We begin on the surface of the target, a carrier domain-containing protein from Gammaproteobacteria. Carrier domains typically hold tethered intermediates while partner enzymes work on them. The binder, a nanobody, covers a largely helical patch of the target. Its middle is greasy, built from leucine and valine side chains, and its edges are polar, with serine, asparagine, aspartate and lysine within reach.

Everything here, structures and outcomes alike, comes out of a predictive model, and no experiment has tested any of it.

Target sequence: MNIATVVNSVIGELTDFEIDRITEQTLISDIHLVSLDYVSIQVALKKELGISIDVNKLPTANLNTIGEFYQFCREASV

Starting nanobody: QVQLQESGGGLVQAGGSLRLSCAASGNISSDTIMGWYRQAPGKEREFVAAIDGDGGTVYADSVKGRFTISRDNAKNTVYLQMNSLKPEDTAVYYCASFFFDYWGQGTQVTVSS

Modelled complex:
């Protein structure tokens, strides 16, 4: 599994957004994630890929698209 | 402006229980996501549990079914009930806010076999 697959799977579980419509250009604001959803993504990334993201960095990361969020997760990987 | 103070740590035998408390002081919203991380010697800090203002919870897989996070907004206090403790749960447990980067000083939990 890769980062995009794990993240999109969590989005499909937590929102009603159609994950088949997600592209890297999809705006995060259109997905309607709530703050706790990012903690759920943190757990899923650690469980499936061993990646530890720091959700405390999200407010200052200025992420607009889901593709930018995927890159944030890739940069967190050790 | 915000201070988090953990309590309730200690030494316990495997299979036992502890309840951690995290008292928040200062100007913290009841909507702030609060929770717990832990760090064992020589390991990276790891997520344990979080609770939002509406009672929604997220747990790390390693603690699901054994740990319960809860919140008393009247007391500005978050609790972690830890049951069926294992030696692997030995760590310093940190209370934290999520997204605002407030942290407590940590409380030691030691689980003996």
């Amino acid at each position: 599994m890769n980062i995009a697959t794990v993240v999109n799977s969590v989005i499909g579980e937590l929102t009603d957004f159609e994950i088949d419509r997600i592209t890297e250009q999809t705006l995060i604001s259109d997905i309607h994630l709530v703050s706790l959803d990012y903690v759920s993504i943190q757990v899923a990334l650690k469980k499936e890929l061993g990646i530890s993201i720091d959700v405390n960095k999200l407010p200052t990361a200025n992420l607009n698209t889901i593709g930018e969020f995927y890159q944030f997760c890739r940069e967190a990987s050790v | 402006q915000v201070q988090l103070q953990e309590s309730g740590g200690g030494l316990v035998q495997a299979g036992g229980s502890l309840r951690l408390s995290c008292a928040a002081s200062g100007n913290i919203s009841s909507d702030t996501i609060m929770g717990w991380y832990r760090q064992a010697p020589g390991k990276e800090r790891e997520f344990v549990a979080a609770i939002d203002g509406d009672g929604g919870t997220v747990y790390a897989d390693s603690v699901k079914g054994r740990f319960t996070i809860s919140r008393d907004n009247a007391k500005n206090t978050v609790y972690l009930q830890m049951n069926s403790l294992k030696p692997e749960d030995t760590a310093v447990y940190y209370c934290a806010s999520f997204f605002f980067d407030y942290w407590g000083q940590g409380t030691q939990v030691t689980v003996s076999s």

Residues are numbered straight along each chain, so the nanobody numbers follow no antibody scheme.

In the starting model, the binder's Val58 sits in the second binding loop and packs against the target's Leu36, Val39, Ser40 and Val43. The binder's Phe98 and Phe99, in the third loop, lean on the target's Val39 and Val55, and Phe99 also reaches the target's Ser35, Tyr38 and Pro59. The binder's Ile33 and Asp52 rest against the target's Leu36. From the framework, the binder's Phe47 meets the target's Val39 and Val43, while its Asp61 forms a salt bridge with the target's Lys47. This starting nanobody is our first reference.

## Design 1

The mutations are A50L/V58D/D101T. In the reference, the binder's Ala50 lightly grazes the target's Leu36 and Val39, and Val58 packs on the patch just described. The binder's Asp101 hydrogen-bonds to the target's Asn56 and packs against it.

Predicted affinity falls sharply, and the model no longer settles on a trustworthy placement, so there are no new contacts to read. A likely reason is V58D, which puts a negative charge among the target's greasy side chains, though the three mutations are not separated. The starting nanobody stays the reference.

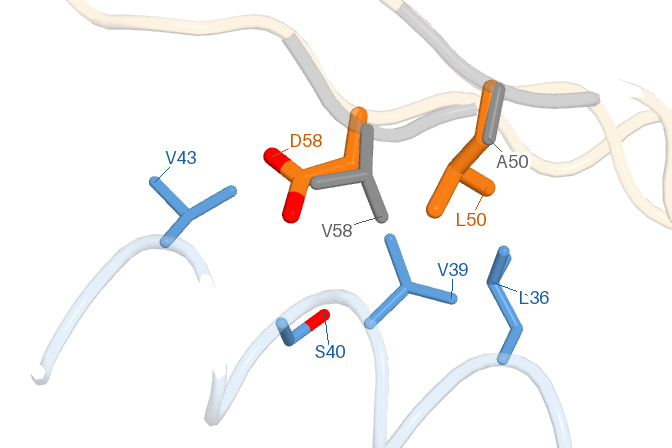
A50L and V58D laid onto the earlier pose, with old side chains in gray, new ones in orange and the target's Leu36, Val39, Ser40 and Val43 in blue. Only one of the repeated predictions is pictured each time, with dashes for its possible hydrogen bonds; a bond that most other predictions lack is treated as absent in the text.

## Design 2

Now V58N/F98D/F99Y. Val58 keeps its greasy contacts in the reference. The binder's Phe98 packs on the target's Val39 and Val55. Phe99 packs on the target's Ser35, Tyr38, Val39, Val55 and Pro59, and its backbone hydrogen-bonds to the target's Asn56.

Again there is a large drop in predicted affinity, this time with the nanobody sitting differently on the target. The binder's Asn58 packs on the target's Gln42 and Val43, Asp98 hydrogen-bonds to the target's Ser40, and Tyr99 has no lasting contact with the target. Perhaps the charge at 98 is a poor exchange for a greasy ring. The reference is unchanged.

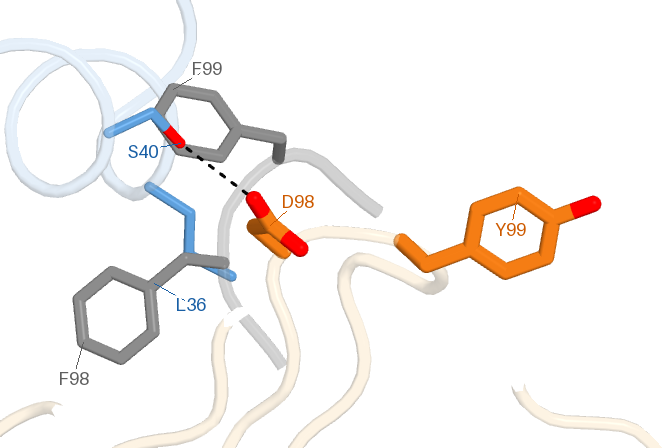
F98D and F99Y in the new pose, with the old binder laid over it and the target's Leu36 and Ser40 shown.

## Design 3

The mutations are G56R/Y59V/F99V. In the reference, the binder's Gly56 just reaches the target's Leu36, and Tyr59 brushes the target's Val43. Phe99 has the broad set of contacts we have just met.

The model expects much weaker binding and offers no reliable pose. Valine at 99 is smaller than phenylalanine and has no aromatic ring, so it probably covers less of the target's surface there. G56R and Y59V came along too, so the blame cannot be assigned. We keep the same reference.

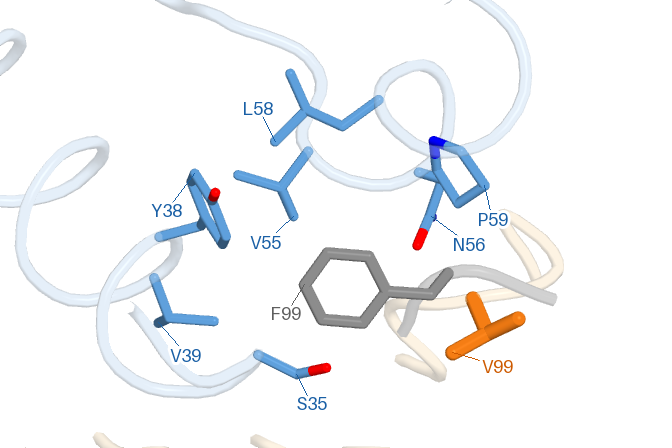
F99V beside the target's Ser35, Tyr38, Val39, Val55, Asn56, Leu58 and Pro59.

## Design 4

Here we have V58A/Y59W/F99Y. The old residues are familiar: Val58 on the greasy patch, Tyr59 grazing the target's Val43, and Phe99 spread across the target's Ser35, Tyr38, Val39, Val55 and Pro59.

Predicted affinity goes down steeply, and the pose shifts. The binder's Ala58 now packs on the target's Gln42 and Val43. Trp59 packs on the target's Lys46, and its backbone hydrogen-bonds to the target's Gln42. Tyr99 is left without a steady partner on the target. Alanine's small side chain may give too little greasy contact at 58, but the shift could owe something to any of the three. Nothing is carried forward.

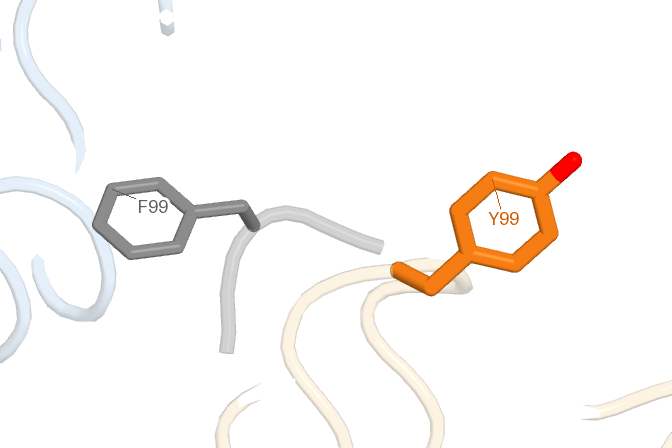
F99Y in the new pose with the old binder laid over it, where no target residue lies close enough to be drawn.

## Design 5

We try G56L/V58W/D101N. Gly56 slightly touches the target's Leu36, Val58 packs on the target's Leu36, Val39, Ser40 and Val43, and Asp101 hydrogen-bonds to the target's Asn56.

The result is a severe predicted loss of affinity, without a pose we can lean on. Tryptophan is far larger than valine, so crowding at 58 is a reasonable suspicion, although the set does not isolate it. The starting nanobody remains the reference.

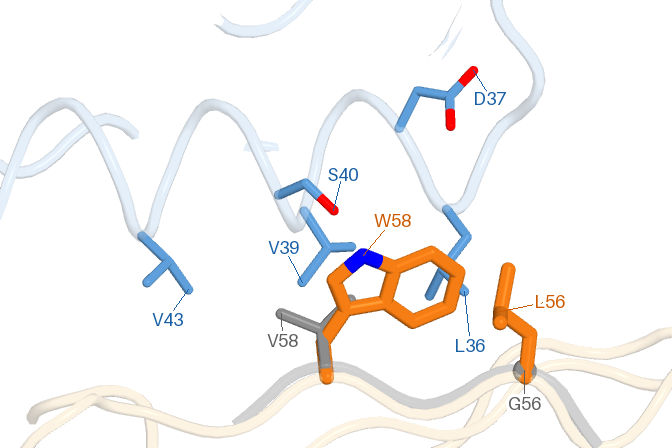
G56L and V58W laid onto the earlier pose, near the target's Leu36, Asp37, Val39, Ser40 and Val43.

## Design 6

The next set is D54G/G56R/F100M. The binder's Asp54 has no steady contact with the target, Gly56 only grazes the target's Leu36, and Phe100 lightly meets the target's Asn56.

Predicted affinity rises, a plain improvement. Gly54 still makes no steady contact, Arg56 lightly touches the target's Val34 and Leu36, and Met100 stays near the target's Asn56. Elsewhere, the binder's Glu44 gains a salt bridge with the target's Lys46 and a hydrogen bond to the target's Ser52. That pairing of opposite charges may help, but we cannot say which mutation brings it about. All three are carried forward, and this design becomes the reference.

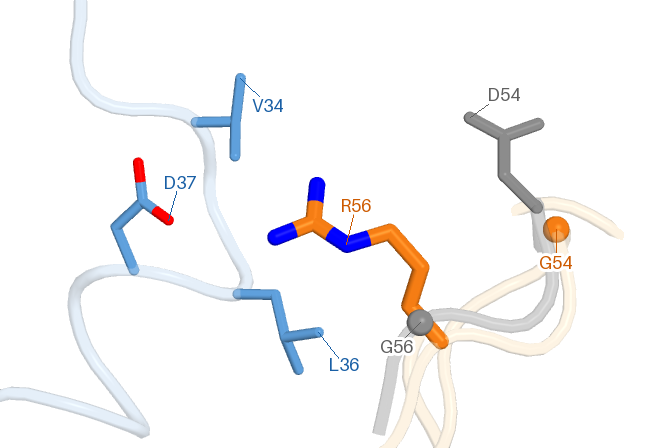
D54G and G56R near the target's Val34, Leu36 and Asp37.

## Design 7

On the new reference we place Y59W/S97D/F98K. Tyr59 brushes the target's Val43, the binder's Ser97 slightly touches the target's Asn56, and Phe98 packs on the target's Val39 and Val55.

Predicted affinity collapses, along with any confidence in the pose. Lysine at 98 brings a positive charge to a spot lined by two target valines, which is probably unfavorable. The other two mutations may share the blame. Design 6 stays the reference.

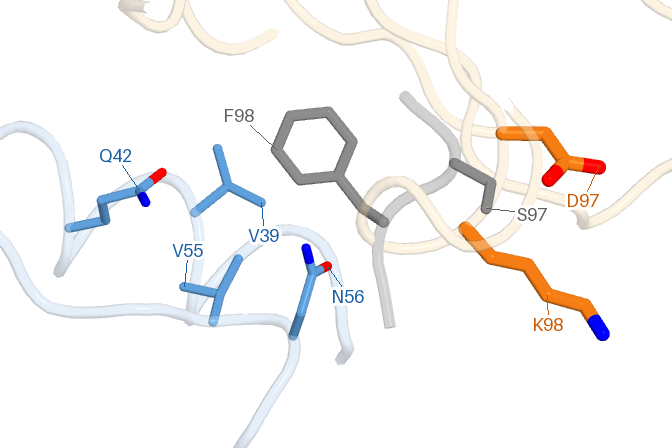
S97D and F98K near the target's Val39, Gln42, Val55 and Asn56.

## Design 8

The mutations are I33V/F98L/F99Y. Ile33 packs on the target's Ser35 and Leu36, Phe98 on the target's Val39 and Val55, and Phe99 on its wide patch, with its backbone bonded to the target's Asn56.

The model predicts tighter binding, again by a plain margin. Yet Val33 touches the target's Ser35 and Leu36 only lightly, and Leu98 makes light contact with the target's Val39, Val55 and Asn56. Tyr99 packs on the target's Ser35, Val55 and Pro59, its side chain hydrogen-bonds to the backbone of the target's Ser35, and its own backbone keeps the bond to the target's Asn56. Meanwhile the binder's Tyr37 loses its hydrogen bond to the target's Gln42, and Glu44 loses both of its recent partners. On balance, the contacts do not explain the gain. All three mutations stay in the new reference.

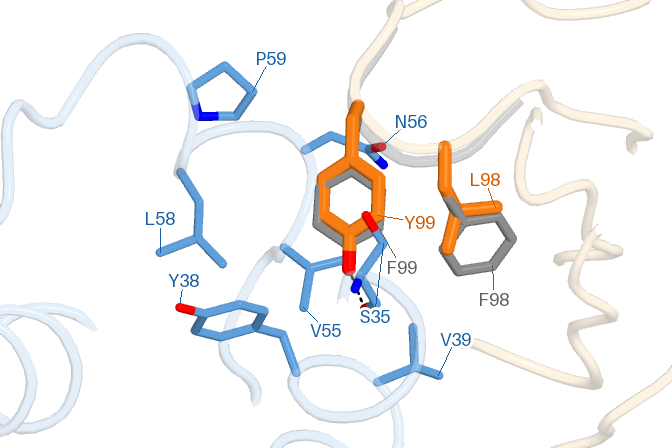
F98L and F99Y beside the target's Ser35, Tyr38, Val39, Val55, Asn56, Leu58 and Pro59.

## Design 9

Next come A50P/D52S/V58P. Ala50 grazes the target's Leu36 and Val39, Asp52 packs on the target's Leu36, and Val58 packs on the target's Leu36, Val39 and Val43.

A large fall in predicted affinity follows, and no dependable pose emerges. Proline restricts the backbone, so two of them may keep this loop from holding its shape. D52S also removes a negative charge, so the cause stays open. Design 8 remains the reference.

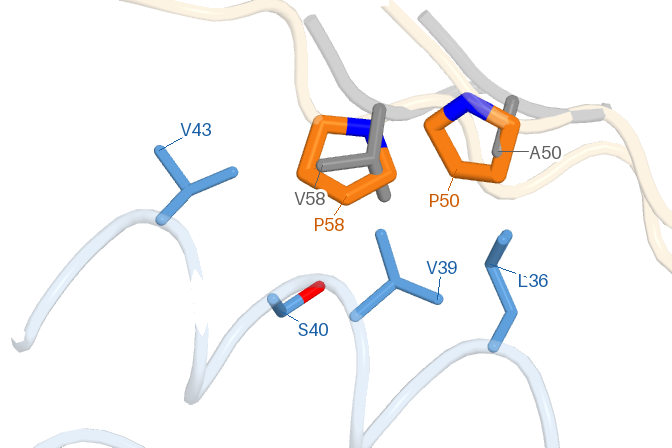
A50P and V58P laid onto the earlier pose, near the target's Leu36, Val39, Ser40 and Val43.

## Design 10

This design carries R56G/V58F/Y99I. Arg56 lightly touches the target's Val34, Leu36 and Asp37, and Val58 sits in its greasy patch. Tyr99 packs on the target's Ser35, Val55 and Pro59, with its hydrogen bonds to the target's Ser35 and Asn56.

Predicted affinity falls a long way, and the model cannot place the nanobody with confidence. Isoleucine is greasy but not aromatic, and it cannot make the tyrosine side chain's hydrogen bond, which may matter at 99. The larger ring at 58 is another candidate. None of the three is kept.

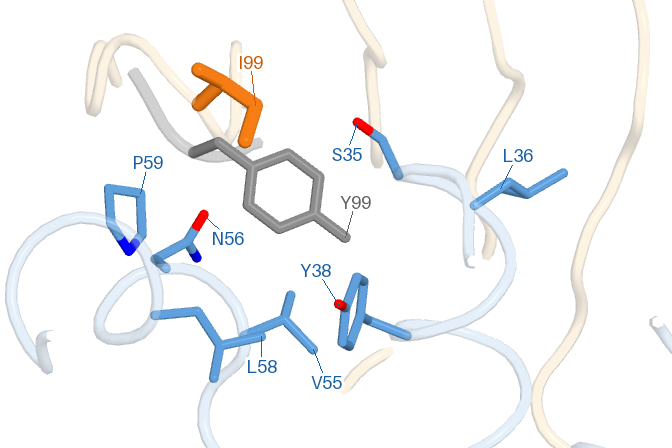
Y99I laid onto the earlier pose, near the target's Ser35, Leu36, Tyr38, Val55, Asn56, Leu58 and Pro59.

## Design 11

We turn to D52Y/L98N/Y99N. Asp52 packs on the target's Leu36, Leu98 lightly touches the target's Val39, Val55 and Asn56, and Tyr99 has the contacts just described.

Binding is predicted to be far weaker, with no credible pose. Two asparagines probably make the tip of the third loop too polar for the target's valines, though D52Y may also contribute. The reference is still design 8.

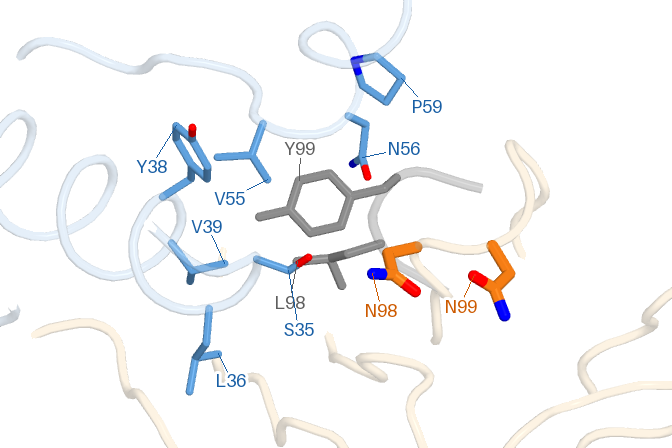
L98N and Y99N laid onto the earlier pose, near the target's Ser35, Leu36, Tyr38, Val39, Val55, Asn56 and Pro59.

## Design 12

The set is T57S/Y59F/Y99F. The binder's Thr57 grazes the target's Leu36, Tyr59 grazes the target's Val43, and Tyr99 holds the target's Ser35, Val55, Pro59 and Asn56.

Predicted affinity rises once more, plainly. Ser57 and Phe59 keep the same light contacts. Phe99 packs on the target's Ser35, Tyr38, Val39 and Val55, and keeps its backbone hydrogen bond to the target's Asn56, while the side-chain bond to the target's Ser35 is gone. The extra greasy contact at 99 may help, but the three mutations are not separated. All of them go forward in a new reference.

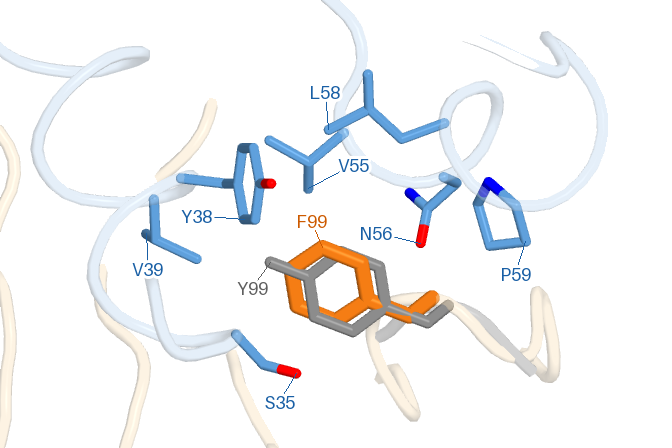
Y99F beside the target's Ser35, Tyr38, Val39, Val55, Asn56, Leu58 and Pro59.

## Design 13

Now S57T/V58N/L98D. Ser57 touches the target's Leu36 lightly, Val58 packs on the target's Leu36, Val39 and Val43, and Leu98 packs on the target's Val55.

The model forecasts a steep loss of affinity and gives no firm pose. Asn58 and Asp98 both put polar groups where the target is greasy, which is the likeliest trouble, though neither is tested alone. Design 12 holds as the reference.

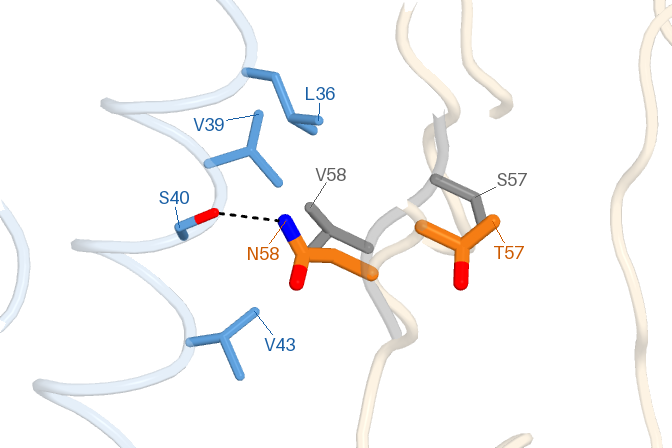
S57T and V58N near the target's Leu36, Val39, Ser40 and Val43.

## Design 14

The mutations are D52G/V58A/L98W. Asp52 packs on the target's Leu36, Val58 on the target's Leu36, Val39 and Val43, and Leu98 on the target's Val55.

Predicted affinity drops heavily, this time with contacts we can read. Gly52 only skims the target's Leu36, and Ala58 keeps that leucine but loses both valines. Trp98 packs on the target's Val39 and hydrogen-bonds to the target's Gln42. The binder's Val33 packs more firmly on the target's Ser35 and Leu36, but Phe47 loses the target's Gln42, Asp61 no longer packs on the target's Lys47, and Phe99 lets go of the target's Val39. The smaller side chains at 52 and 58 probably leave the second loop short of contact. The reference does not change.

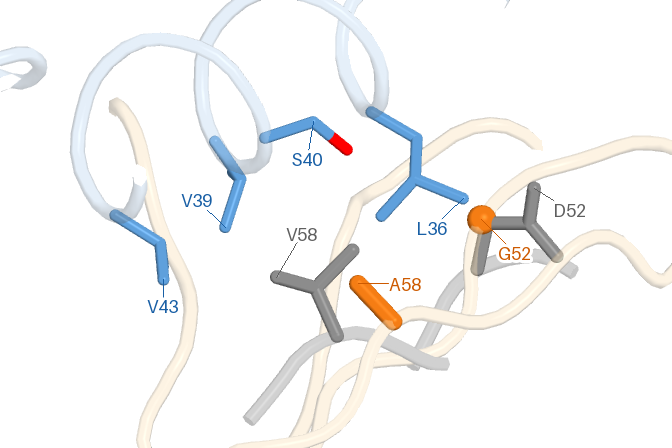
D52G and V58A near the target's Leu36, Val39, Ser40 and Val43.

## Design 15

Here the set is A50L/R56D/F99L. Ala50 grazes the target's Leu36 and Val39. In this reference, Arg56 packs on the target's Leu36 and forms a salt bridge with the target's Asp37. Phe99 has its broad greasy contacts.

The predicted loss is large, and the pose cannot be trusted. R56D would set a negative charge near the target's own Asp37, where repulsion is likely. A50L and F99L may add to the damage. Design 12 stays in place.

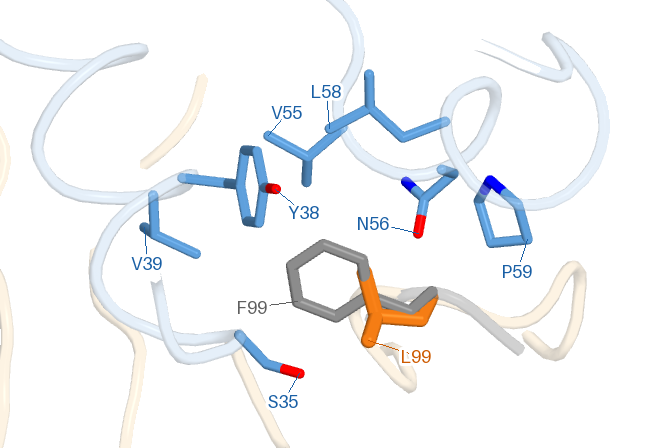
F99L laid onto the earlier pose, near the target's Ser35, Tyr38, Val39, Val55, Asn56, Leu58 and Pro59.

## Design 16

We look at A50V/D52N/S97F. Ala50 grazes the target's Leu36 and Val39, Asp52 packs on the target's Leu36, and Ser97 slightly touches the target's Asn56.

Predicted affinity falls far below the reference. Even so, Val50 packs on the target's Val39, Asn52 still packs on the target's Leu36, and Phe97 stays near the target's Asn56. The binder's Tyr37 gains a hydrogen bond to the target's Asn56, and Leu98 gains packing on the target's Ser35 and Val39. In return, Val58 loses the target's Val43 and Phe99 loses the target's Val39. These exchanges do not account for so large a fall. None of the mutations is kept.

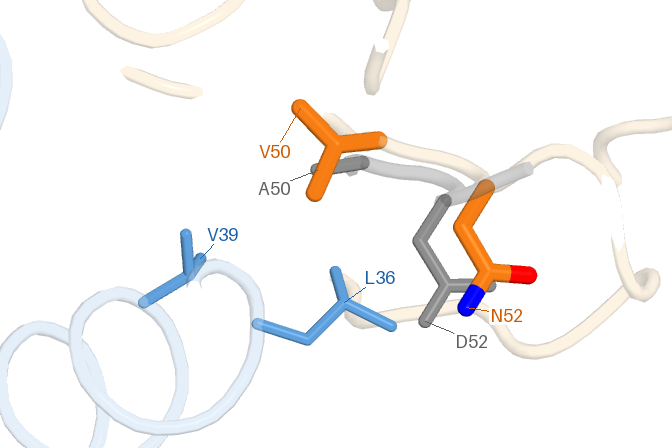
A50V and D52N near the target's Leu36 and Val39.

## Design 17

The mutations are F59Q/F99Y/D101G. Phe59 brushes the target's Val43, Phe99 packs on the target's Ser35, Tyr38, Val39 and Val55, and Asp101 now only grazes the target's Asn56.

Predicted affinity holds about level. Gln59 keeps the light touch on the target's Val43, and Gly101 makes no steady contact. Tyr99 packs on the target's Ser35, Val55 and Pro59, and its side chain again bonds to the backbone of the target's Ser35. Tyr37 also gains a hydrogen bond to the target's Asn56. Tyrosine keeps the aromatic ring, which may be why the exchange at 99 is tolerated. With no gain, design 12 remains the reference.

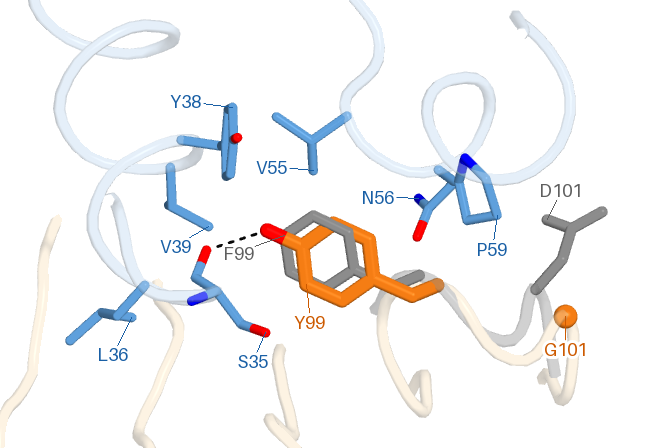
F99Y and D101G near the target's Ser35, Leu36, Tyr38, Val39, Val55, Asn56 and Pro59.

## Design 18

This set is D52N/L98Y/F99N. Asp52 packs on the target's Leu36, Leu98 on the target's Val55, and Phe99 on the target's Ser35, Tyr38, Val39 and Val55, with its backbone bonded to the target's Asn56.

Predicted affinity falls sharply. Asn52 keeps the target's Leu36, Tyr98 packs on the target's Ser35 and Val55, and Val33 gains packing on the target's Leu36. Asn99, however, packs only on the target's Pro59, and the backbone bond to the target's Asn56 disappears. A small polar side chain is probably a poor stand-in for the aromatic ring at 99, though the other two mutations cloud the picture. The mutations are dropped.

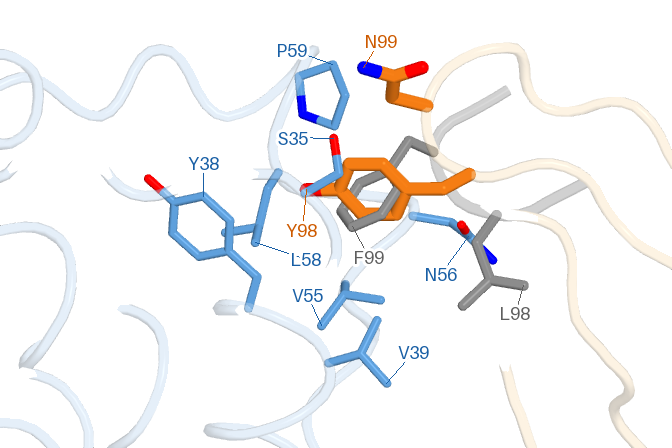
L98Y and F99N near the target's Ser35, Tyr38, Val39, Val55, Asn56, Leu58 and Pro59.

## Where we end up

The overall best is design 12, with a large predicted gain over the starting nanobody and a pose the model is confident about. It differs from the start by I33V/D54G/G56R/T57S/Y59F/F98L/F100M, and its position 99 is phenylalanine, as it was at the outset.

Final nanobody: QVQLQESGGGLVQAGGSLRLSCAASGNISSDTVMGWYRQAPGKEREFVAAIDGGGRSVFADSVKGRFTISRDNAKNTVYLQMNSLKPEDTAVYYCASLFMDYWGQGTQVTVSS

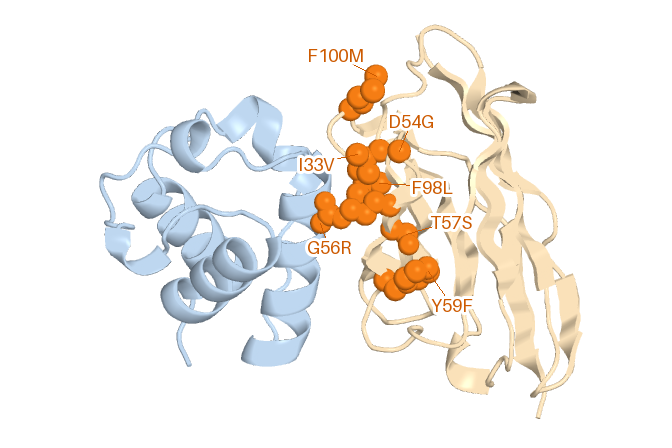
The whole final complex, with the target in pale blue, the binder in pale orange and the side chains that differ from the start as orange spheres.

## What this target wants

The predictions favor a greasy core with charges at its rim. At binder position 99, an aromatic ring looks best: phenylalanine and tyrosine both appear in strong designs, while valine, isoleucine, leucine and asparagine appear only in designs that fall. Tyrosine also sits in two early failures, so the ring alone is not enough.

At 58, valine suits the target's Leu36, Val39 and Val43. Every replacement, whether smaller, larger, polar, charged or proline, comes with a large predicted loss, though always in company. At 98, leucine or phenylalanine is favored, and charged or asparagine side chains are best avoided. Tryptophan and tyrosine also sit in falling designs, but their own effect is not isolated.

Around that core, aspartate at 52 is worth keeping, since every set that changes it falls, even when asparagine preserves the contact with the target's Leu36. Arginine at 56 can pair with the target's Asp37, so a negative charge there is a poor bet. Phe47 and Asp61 hold the target's valines and Lys47 in the final model, and they are never varied, so keeping them is the cautious choice.

Other positions look more forgiving. Phenylalanine, tyrosine and glutamine at 59 all occur in good designs, and glycine at 101 appears in one that holds level, so Asp101 may not be essential. Since mutations always arrive in threes, each of these lessons is a lead to test one change at a time.